# Substitutions in a nanobody designed against a YdhG-like protein

The site on this bacterial YdhG-like domain-containing protein posed a problem of nonpolar fit. Aromatic and aliphatic side chains from several strands and a helical stretch near the C terminus lay among polar loops, so a binder had to cover greasy surface without stranding hydrogen-bonding groups. All structures, and the effects of every sequence change, were computed rather than measured.

Target sequence: MNPAEAYILKQPEPYKSILLQLQAIVEAVAPDSELLYKWRIPFYYCNGIPLCFLNQSKDYVDLAFWHFDKMDQFTEHFTDAKRKSIRSLRYKSVEDIKDEVVVYVLEKQLEINTNPFKLILKPKKPRT

Starting nanobody: EVQLVESGGGLVQPGGSLRLSCAASGFTYSVGYSAWFRQAPGKEREGVSGILLRNGITYYADSVKGRFTISSDNAKNTVYLQMNSLRPEDTAVYYCARPGEGPSPYDDPFGLGYWGKGTLVTVSS

Folding the sequences together gives this model.
Amino acid sequence: MNPAEAYILKQPEPYKSILLQLQAIVEAVAPDSELLYKWRIPFYYCNGIPLCFLNQSKDYVDLAFWHFDKMDQFTEHFTDAKRKSIRSLRYKSVEDIKDEVVVYVLEKQLEINTNPFKLILKPKKPRT
Amino acid sequence: EVQLVESGGGLVQPGGSLRLSCAASGFTYSVGYSAWFRQAPGKEREGVSGILLRNGITYYADSVKGRFTISSDNAKNTVYLQMNSLRPEDTAVYYCARPGEGPSPYDDPFGLGYWGKGTLVTVSS
């Protein structure tokens, strides 16, 4: 069994059901994605480029993504991050999941990932 | 253990050419892209070129378009930077970089965590 799938199946409810539904949406949107177990959580890659990760913490589940500054719809659903490059869709129950919001975020991330070098080649300071 | 080793730097006259190589080893899972950066004395490190290793799509900084060509040999796990029509302003230490594994999933996963030691290119009359 894939360790990332084992992580999902061992979570207590409601978090297991949230993770399973998010997984189903990710794999429907990105059927060629690769599910890895990194930093002890499920982490999706597509064509060797990060797509999203799923993390259960406290009383919620996050679907985390990058480059939200390129996303101009559904932004009221994004969590505030301490740092500028990561946001989440955060869910406390299965009923809170808005499929169209999840699909939008994933499709935008896939679009950005077709040419990541606009972001990678900018001069950067080390993160702290 | 992960290593990136650059080679091919040196002294060249304006208008000359050099080919840089970046040999990679020790990566434990798919790495989707590689990039070249350069840093001239007193300047910030800047991106030069990048390549998506799976499909070969390339990107160049405006200052090097038409003069530099990035390519890969996936069988040798090596990326090349062919530098033609070199100018004095191309003088810099050139680094190859690849995505790294940060200590946290909230680190920038596009962040370039693995860097070579660099190779010096001097373009001087």

Numbering is sequential along each chain, not by an antibody convention. Initially, the binder's CDR3 lay against target W39, F53 and W66, while CDR1 and CDR2 met target F117. All substitutions were in the binder. Each variant was built on and compared with the reference, the best design up to that point.

## 1. Y59V+S104F

Y59 in CDR2 rested against target F117 and L121, and S104 in CDR3 grazed target W39. The pair probably weakened binding, according to the prediction, and was discarded. No reliable complex emerged, so neither the smaller side chain at 59 nor the bulkier one at 104 could be singled out.

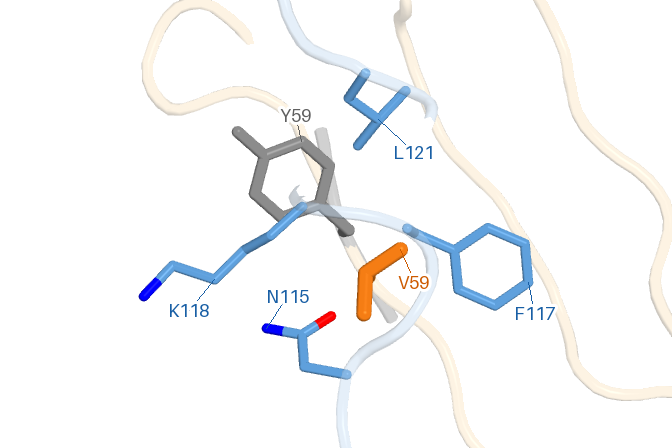
Y59V near target F117 and L121, with the old side chain gray, the new one orange and target residues blue. In every panel, a dashed line is a polar contact in that particular model; some don't hold up in repeat predictions, and the text doesn't count them.

## 2. L52Y+Y106P

L52 in CDR2 contacted target P116 and F117, while Y106 in CDR3 lay on target F53 and I86 and hydrogen-bonded to N55. Modelling suggested that the pair hindered recognition. The binder's placement became uncertain. Tyrosine may have crowded the leucine's site, or proline, which removes an aromatic ring and restricts the backbone, may have disturbed CDR3.

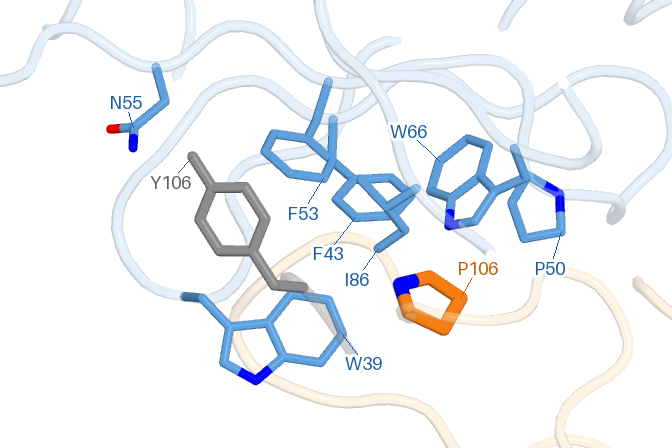
Y106P near target F53, N55 and I86, with the variant laid onto the earlier design's pose.

## 3. S34E+P105Q

S34 in CDR1 brushed target F117, and P105 in CDR3 sat against target W39, I41 and F53. Predicted binding was about unchanged, and the reference was kept. E34 remained marginal, and Q105 retained only W39. Binder Y106 exchanged target N55 and I86 for I41 and F43, and binder D107 bonded through its backbone to target S85, which may have offset the losses.

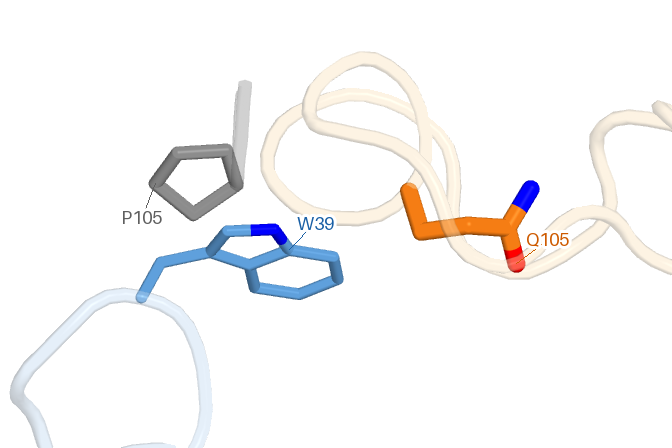
P105Q beside target W39, with the old binder laid onto the new pose.

## 4. G32I+G102L

G32 in CDR1 shared a backbone hydrogen bond with target G48, and G102 in CDR3 made one to target W39. With this pair, the binder was predicted to hold the target far more firmly, and the variant became the reference. I32 packed against target I49 and L102 against W39, while CDR2 gained contacts with target N115 and K118. Covering nonpolar surface where glycine offered no side chain plausibly outweighed the lost hydrogen bonds, although the two contributions could not be separated.

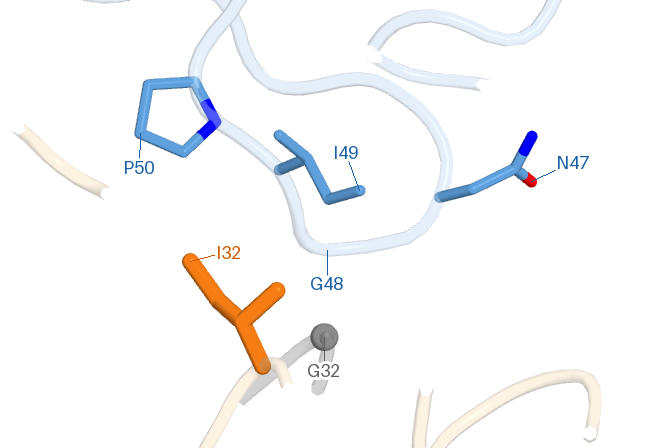
G32I beside target G48, I49 and P50.

## 5. Y33R+D107G

Y33 in CDR1 lay against target F117 and I120, and the backbone of D107 in CDR3 bonded to target W66. Once both were replaced, the predicted hold loosened sharply. No dependable binding geometry remained. Arginine's charge probably suited the hydrophobic patch poorly, and glycine may also have made CDR3 too flexible.

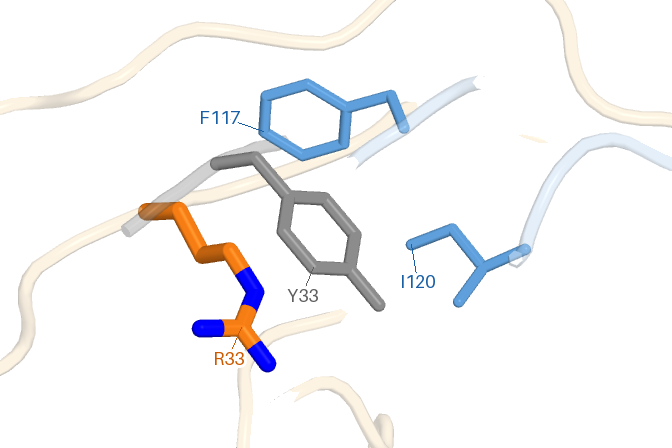
Y33R near target F117 and I120.

## 6. R54S+I57V

In CDR2, R54 lay along target N47 and G48, and I57 against target N115. Predicted affinity for this variant went down. S54 hydrogen-bonded to the N47 backbone, and V57 only skimmed target T114 and F117. The new bond apparently did not repay the packing lost by shortening both side chains.

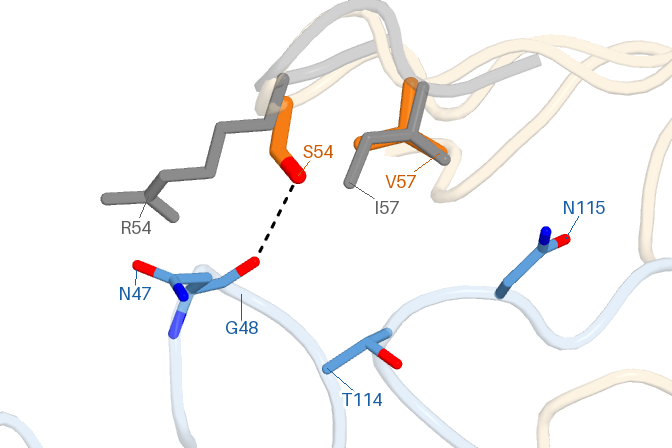
R54S+I57V near target N47, G48, T114 and N115.

## 7. T58F+Y106G

T58 in CDR2 made a backbone hydrogen bond to target N115, and Y106 packed against target F53, R83 and I86. In the prediction, the pair probably left the binder less tightly bound. F58 preserved the backbone bond, whereas G106 scarcely reached target K84 and I86. Removal of the tyrosine ring was therefore the likelier cause.

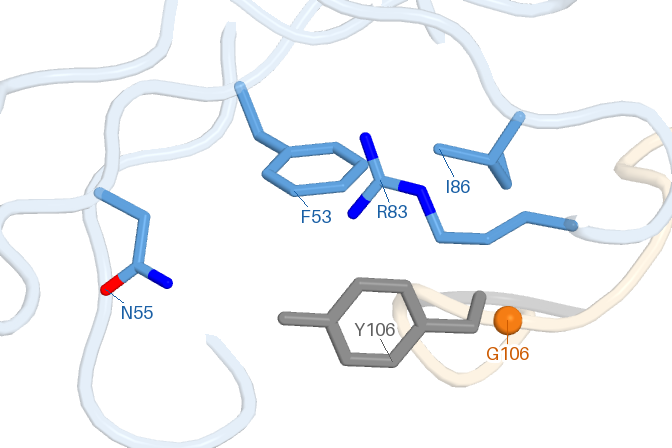
Y106G near target F53, R83 and I86.

## 8. Y59H+Y106D

Y59 touched target F117, K118 and L121, and Y106 covered target F53, R83 and I86. The model suggested that recognition was severely hindered. H59 kept F117 and K118, but D106 made only glancing contact with target S85 and I86, and binder T58 lost its bond to target N115. A short carboxylate was probably a poor replacement for a ring on this largely nonpolar surface.

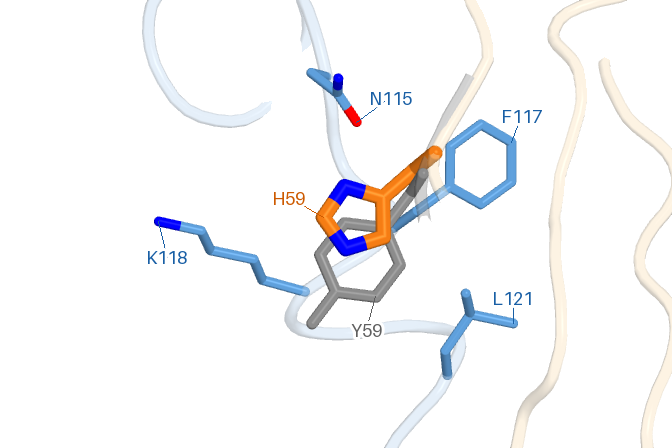
Y59H near target F117, K118 and L121.

## 9. G50R+L52Y

In CDR2, G50 lay just within reach of target F117 and L121, and L52 rested on target P116 and F117. The computed effect on binding was strongly harmful. The complex could not be placed with confidence. Both substitutions added bulk near F117, suggesting crowding, and arginine also brought a charge toward nonpolar residues.

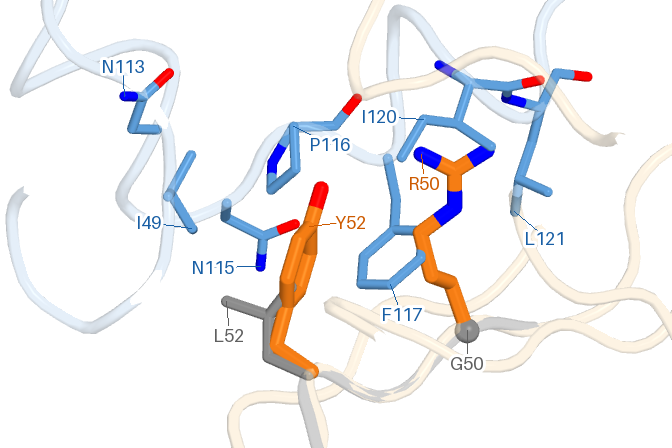
G50R+L52Y near target P116, F117 and L121, with the variant laid onto the earlier design's pose.

## 10. G50Y+P105I

G50 sat at the margin of target F117 and L121, while P105 contacted target W39, I41 and F53 and bonded through its backbone to W66. With these substitutions, the modelled binder held the target much less firmly. Again no credible complex formed. Because position 105 had tolerated glutamine in variant 3, albeit in another background, bulk at 50 was the more plausible culprit.

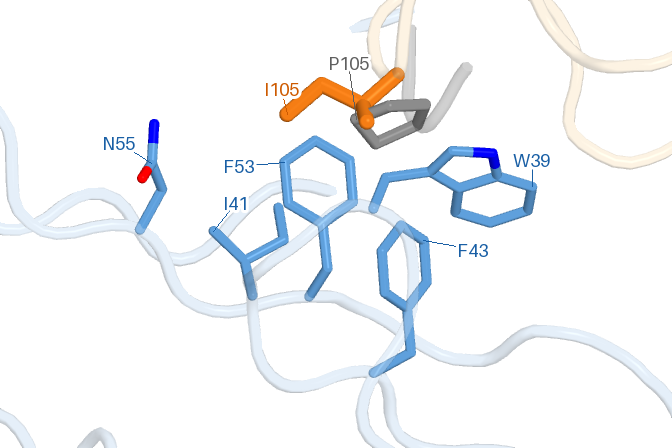
P105I near target W39, I41 and F53.

## 11. Y33K+P109E

Y33 packed against target F117 and I120, and P109 in CDR3 against target P50 and W66. When both were exchanged, the expected hold slackened greatly. The binder had no well-defined position. Each substitution put a charge where a ring had met hydrophobic surface, which probably carried a high cost in shed water.

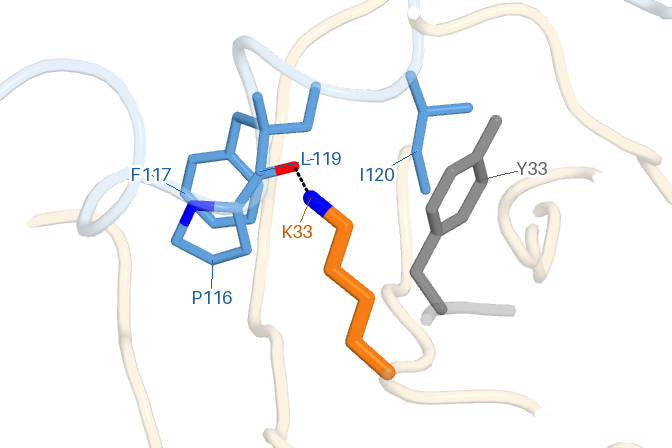
Y33K near target F117 and I120.

## 12. Y59S+P103S

Y59 contacted target F117, K118 and L121, and the backbone of P103 in CDR3 bonded to target W39. Predicted affinity went up, and this variant became the reference. S59 touched only F117, and S103 kept the W39 bond. The framework engaged more fully: binder F37 packed on target K124, and binder R45 and G47 made backbone hydrogen bonds with target K124 and L121, respectively. A smaller residue at 59 or a freer CDR3 may have let the target's tail settle there.

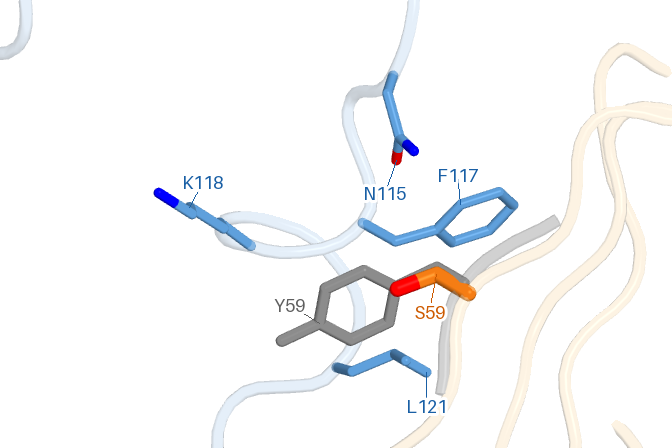
Y59S near target F117, K118 and L121.

## 13. P109A+F110Y

In CDR3, P109 met target P50 and W66, and F110 nestled among target I49, H67, N113, P116 and I120. The pair probably left binding far weaker, judging by the prediction. The binder shifted, A109 made no persistent contact, and Y110 moved onto P50 and W66. Framework contacts with target K124 disappeared. The added hydroxyl may not have fitted the phenylalanine's site, or the loop may have needed proline's rigidity.

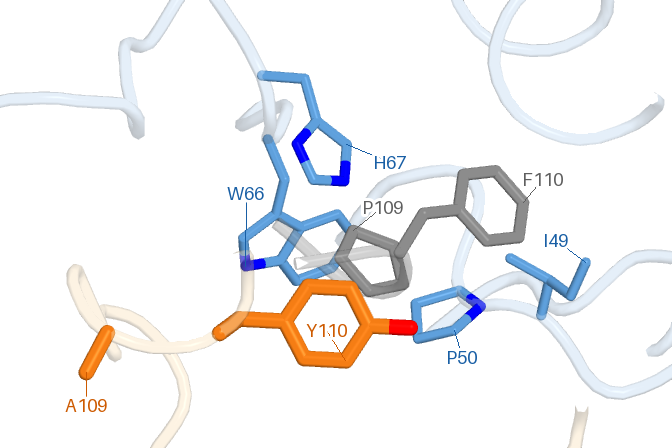
P109A+F110Y near target I49, P50, W66 and H67, with the old binder laid onto the new pose.

## 14. I32K+R54Y

I32 rested on target I49, and R54 on target N47. Modelling suggested much poorer recognition. K32 turned to target G48 and hydrogen-bonded to its backbone, Y54 contacted N47 and I49, and the framework lost target K124. Neither the new bond nor the tyrosine seemed to compensate for removing isoleucine from I49.

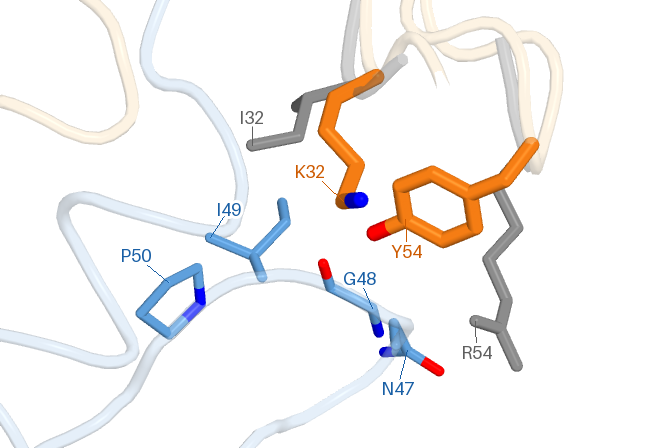
I32K+R54Y near target N47, G48 and I49.

## 15. I32S+A35L

In CDR1, I32 packed against target I49, and A35 had only slight contact with target I120 and L121. The pair was computed to hurt binding badly. S32 touched G48 instead of I49. L35 reached target F117, I120 and L121, but binder Y33 lost F117 and binder F37 lost target K124. Leucine may have displaced its neighbors, while serine gave up the nonpolar contact at 32.

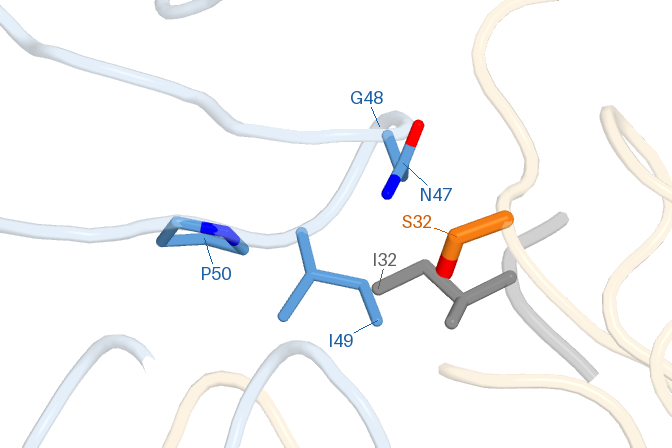
I32S near target G48 and I49.

## 16. L52N+S59Y

L52 lay against target P116 and F117, and S59 against F117. With this pair, the binder was predicted to hold the target far less firmly. N52 merely brushed target I49, and Y59 contacted target N115 and F117. The framework's backbone bonds to target L121 and K124 vanished. This fitted the idea that a small residue at 59 favored those bonds, although losing leucine's packing could also explain the decline.

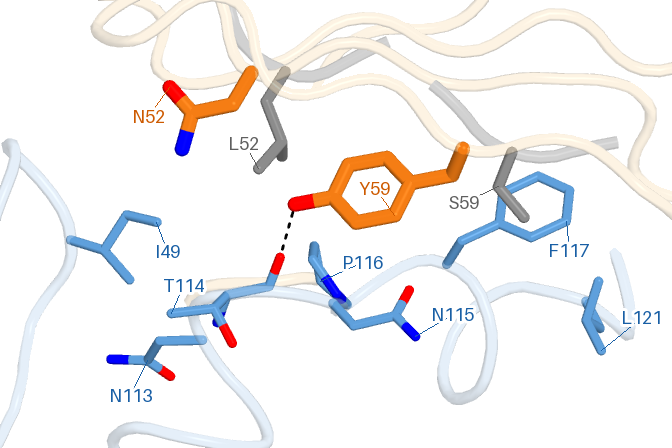
L52N+S59Y near target N115, P116 and F117.

## Final design and preferences of the target

Variant 12, carrying G32I+Y59S+G102L+P103S, was the best overall. Its interface was modelled with confidence, and its predicted binding far exceeded that of the starting nanobody.

Final sequence: EVQLVESGGGLVQPGGSLRLSCAASGFTYSVIYSAWFRQAPGKEREGVSGILLRNGITSYADSVKGRFTISSDNAKNTVYLQMNSLRPEDTAVYYCARPGELSSPYDDPFGLGYWGKGTLVTVSS

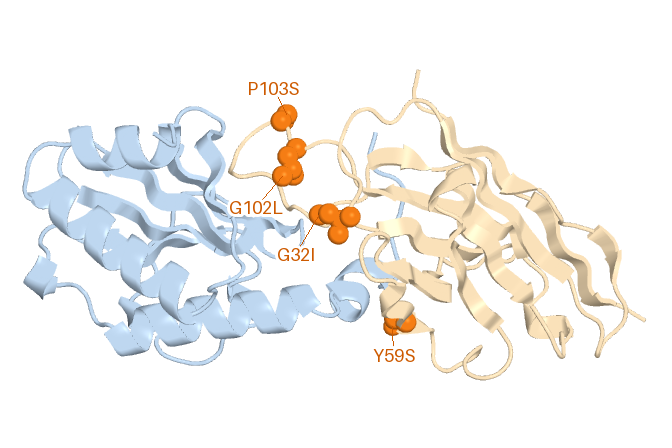
The final complex, with the target pale blue, the binder pale orange and side chains that differ from the start as orange spheres.

Because substitutions came in pairs, preferences at individual positions remained inferences. The predictions favored aliphatic side chains at binder 32 and 102, covering target I49 and W39. They also favored keeping binder Y33 and L52 against target F117, Y106 on target F53 and I86, P109 on target P50 and W66, and F110 between target I49 and the helical stretch. Serines at binder 59 and 103 were favored together, accompanied by framework backbone bonds to target L121 and K124.

The predictions argued against bulk at binder 50, charge at 32, 33 or 109, tyrosine or asparagine at 52, and loss of the aromatic ring at 106. Overall, they favored close nonpolar packing supported by backbone hydrogen bonds over new polar contacts gained at the expense of that packing.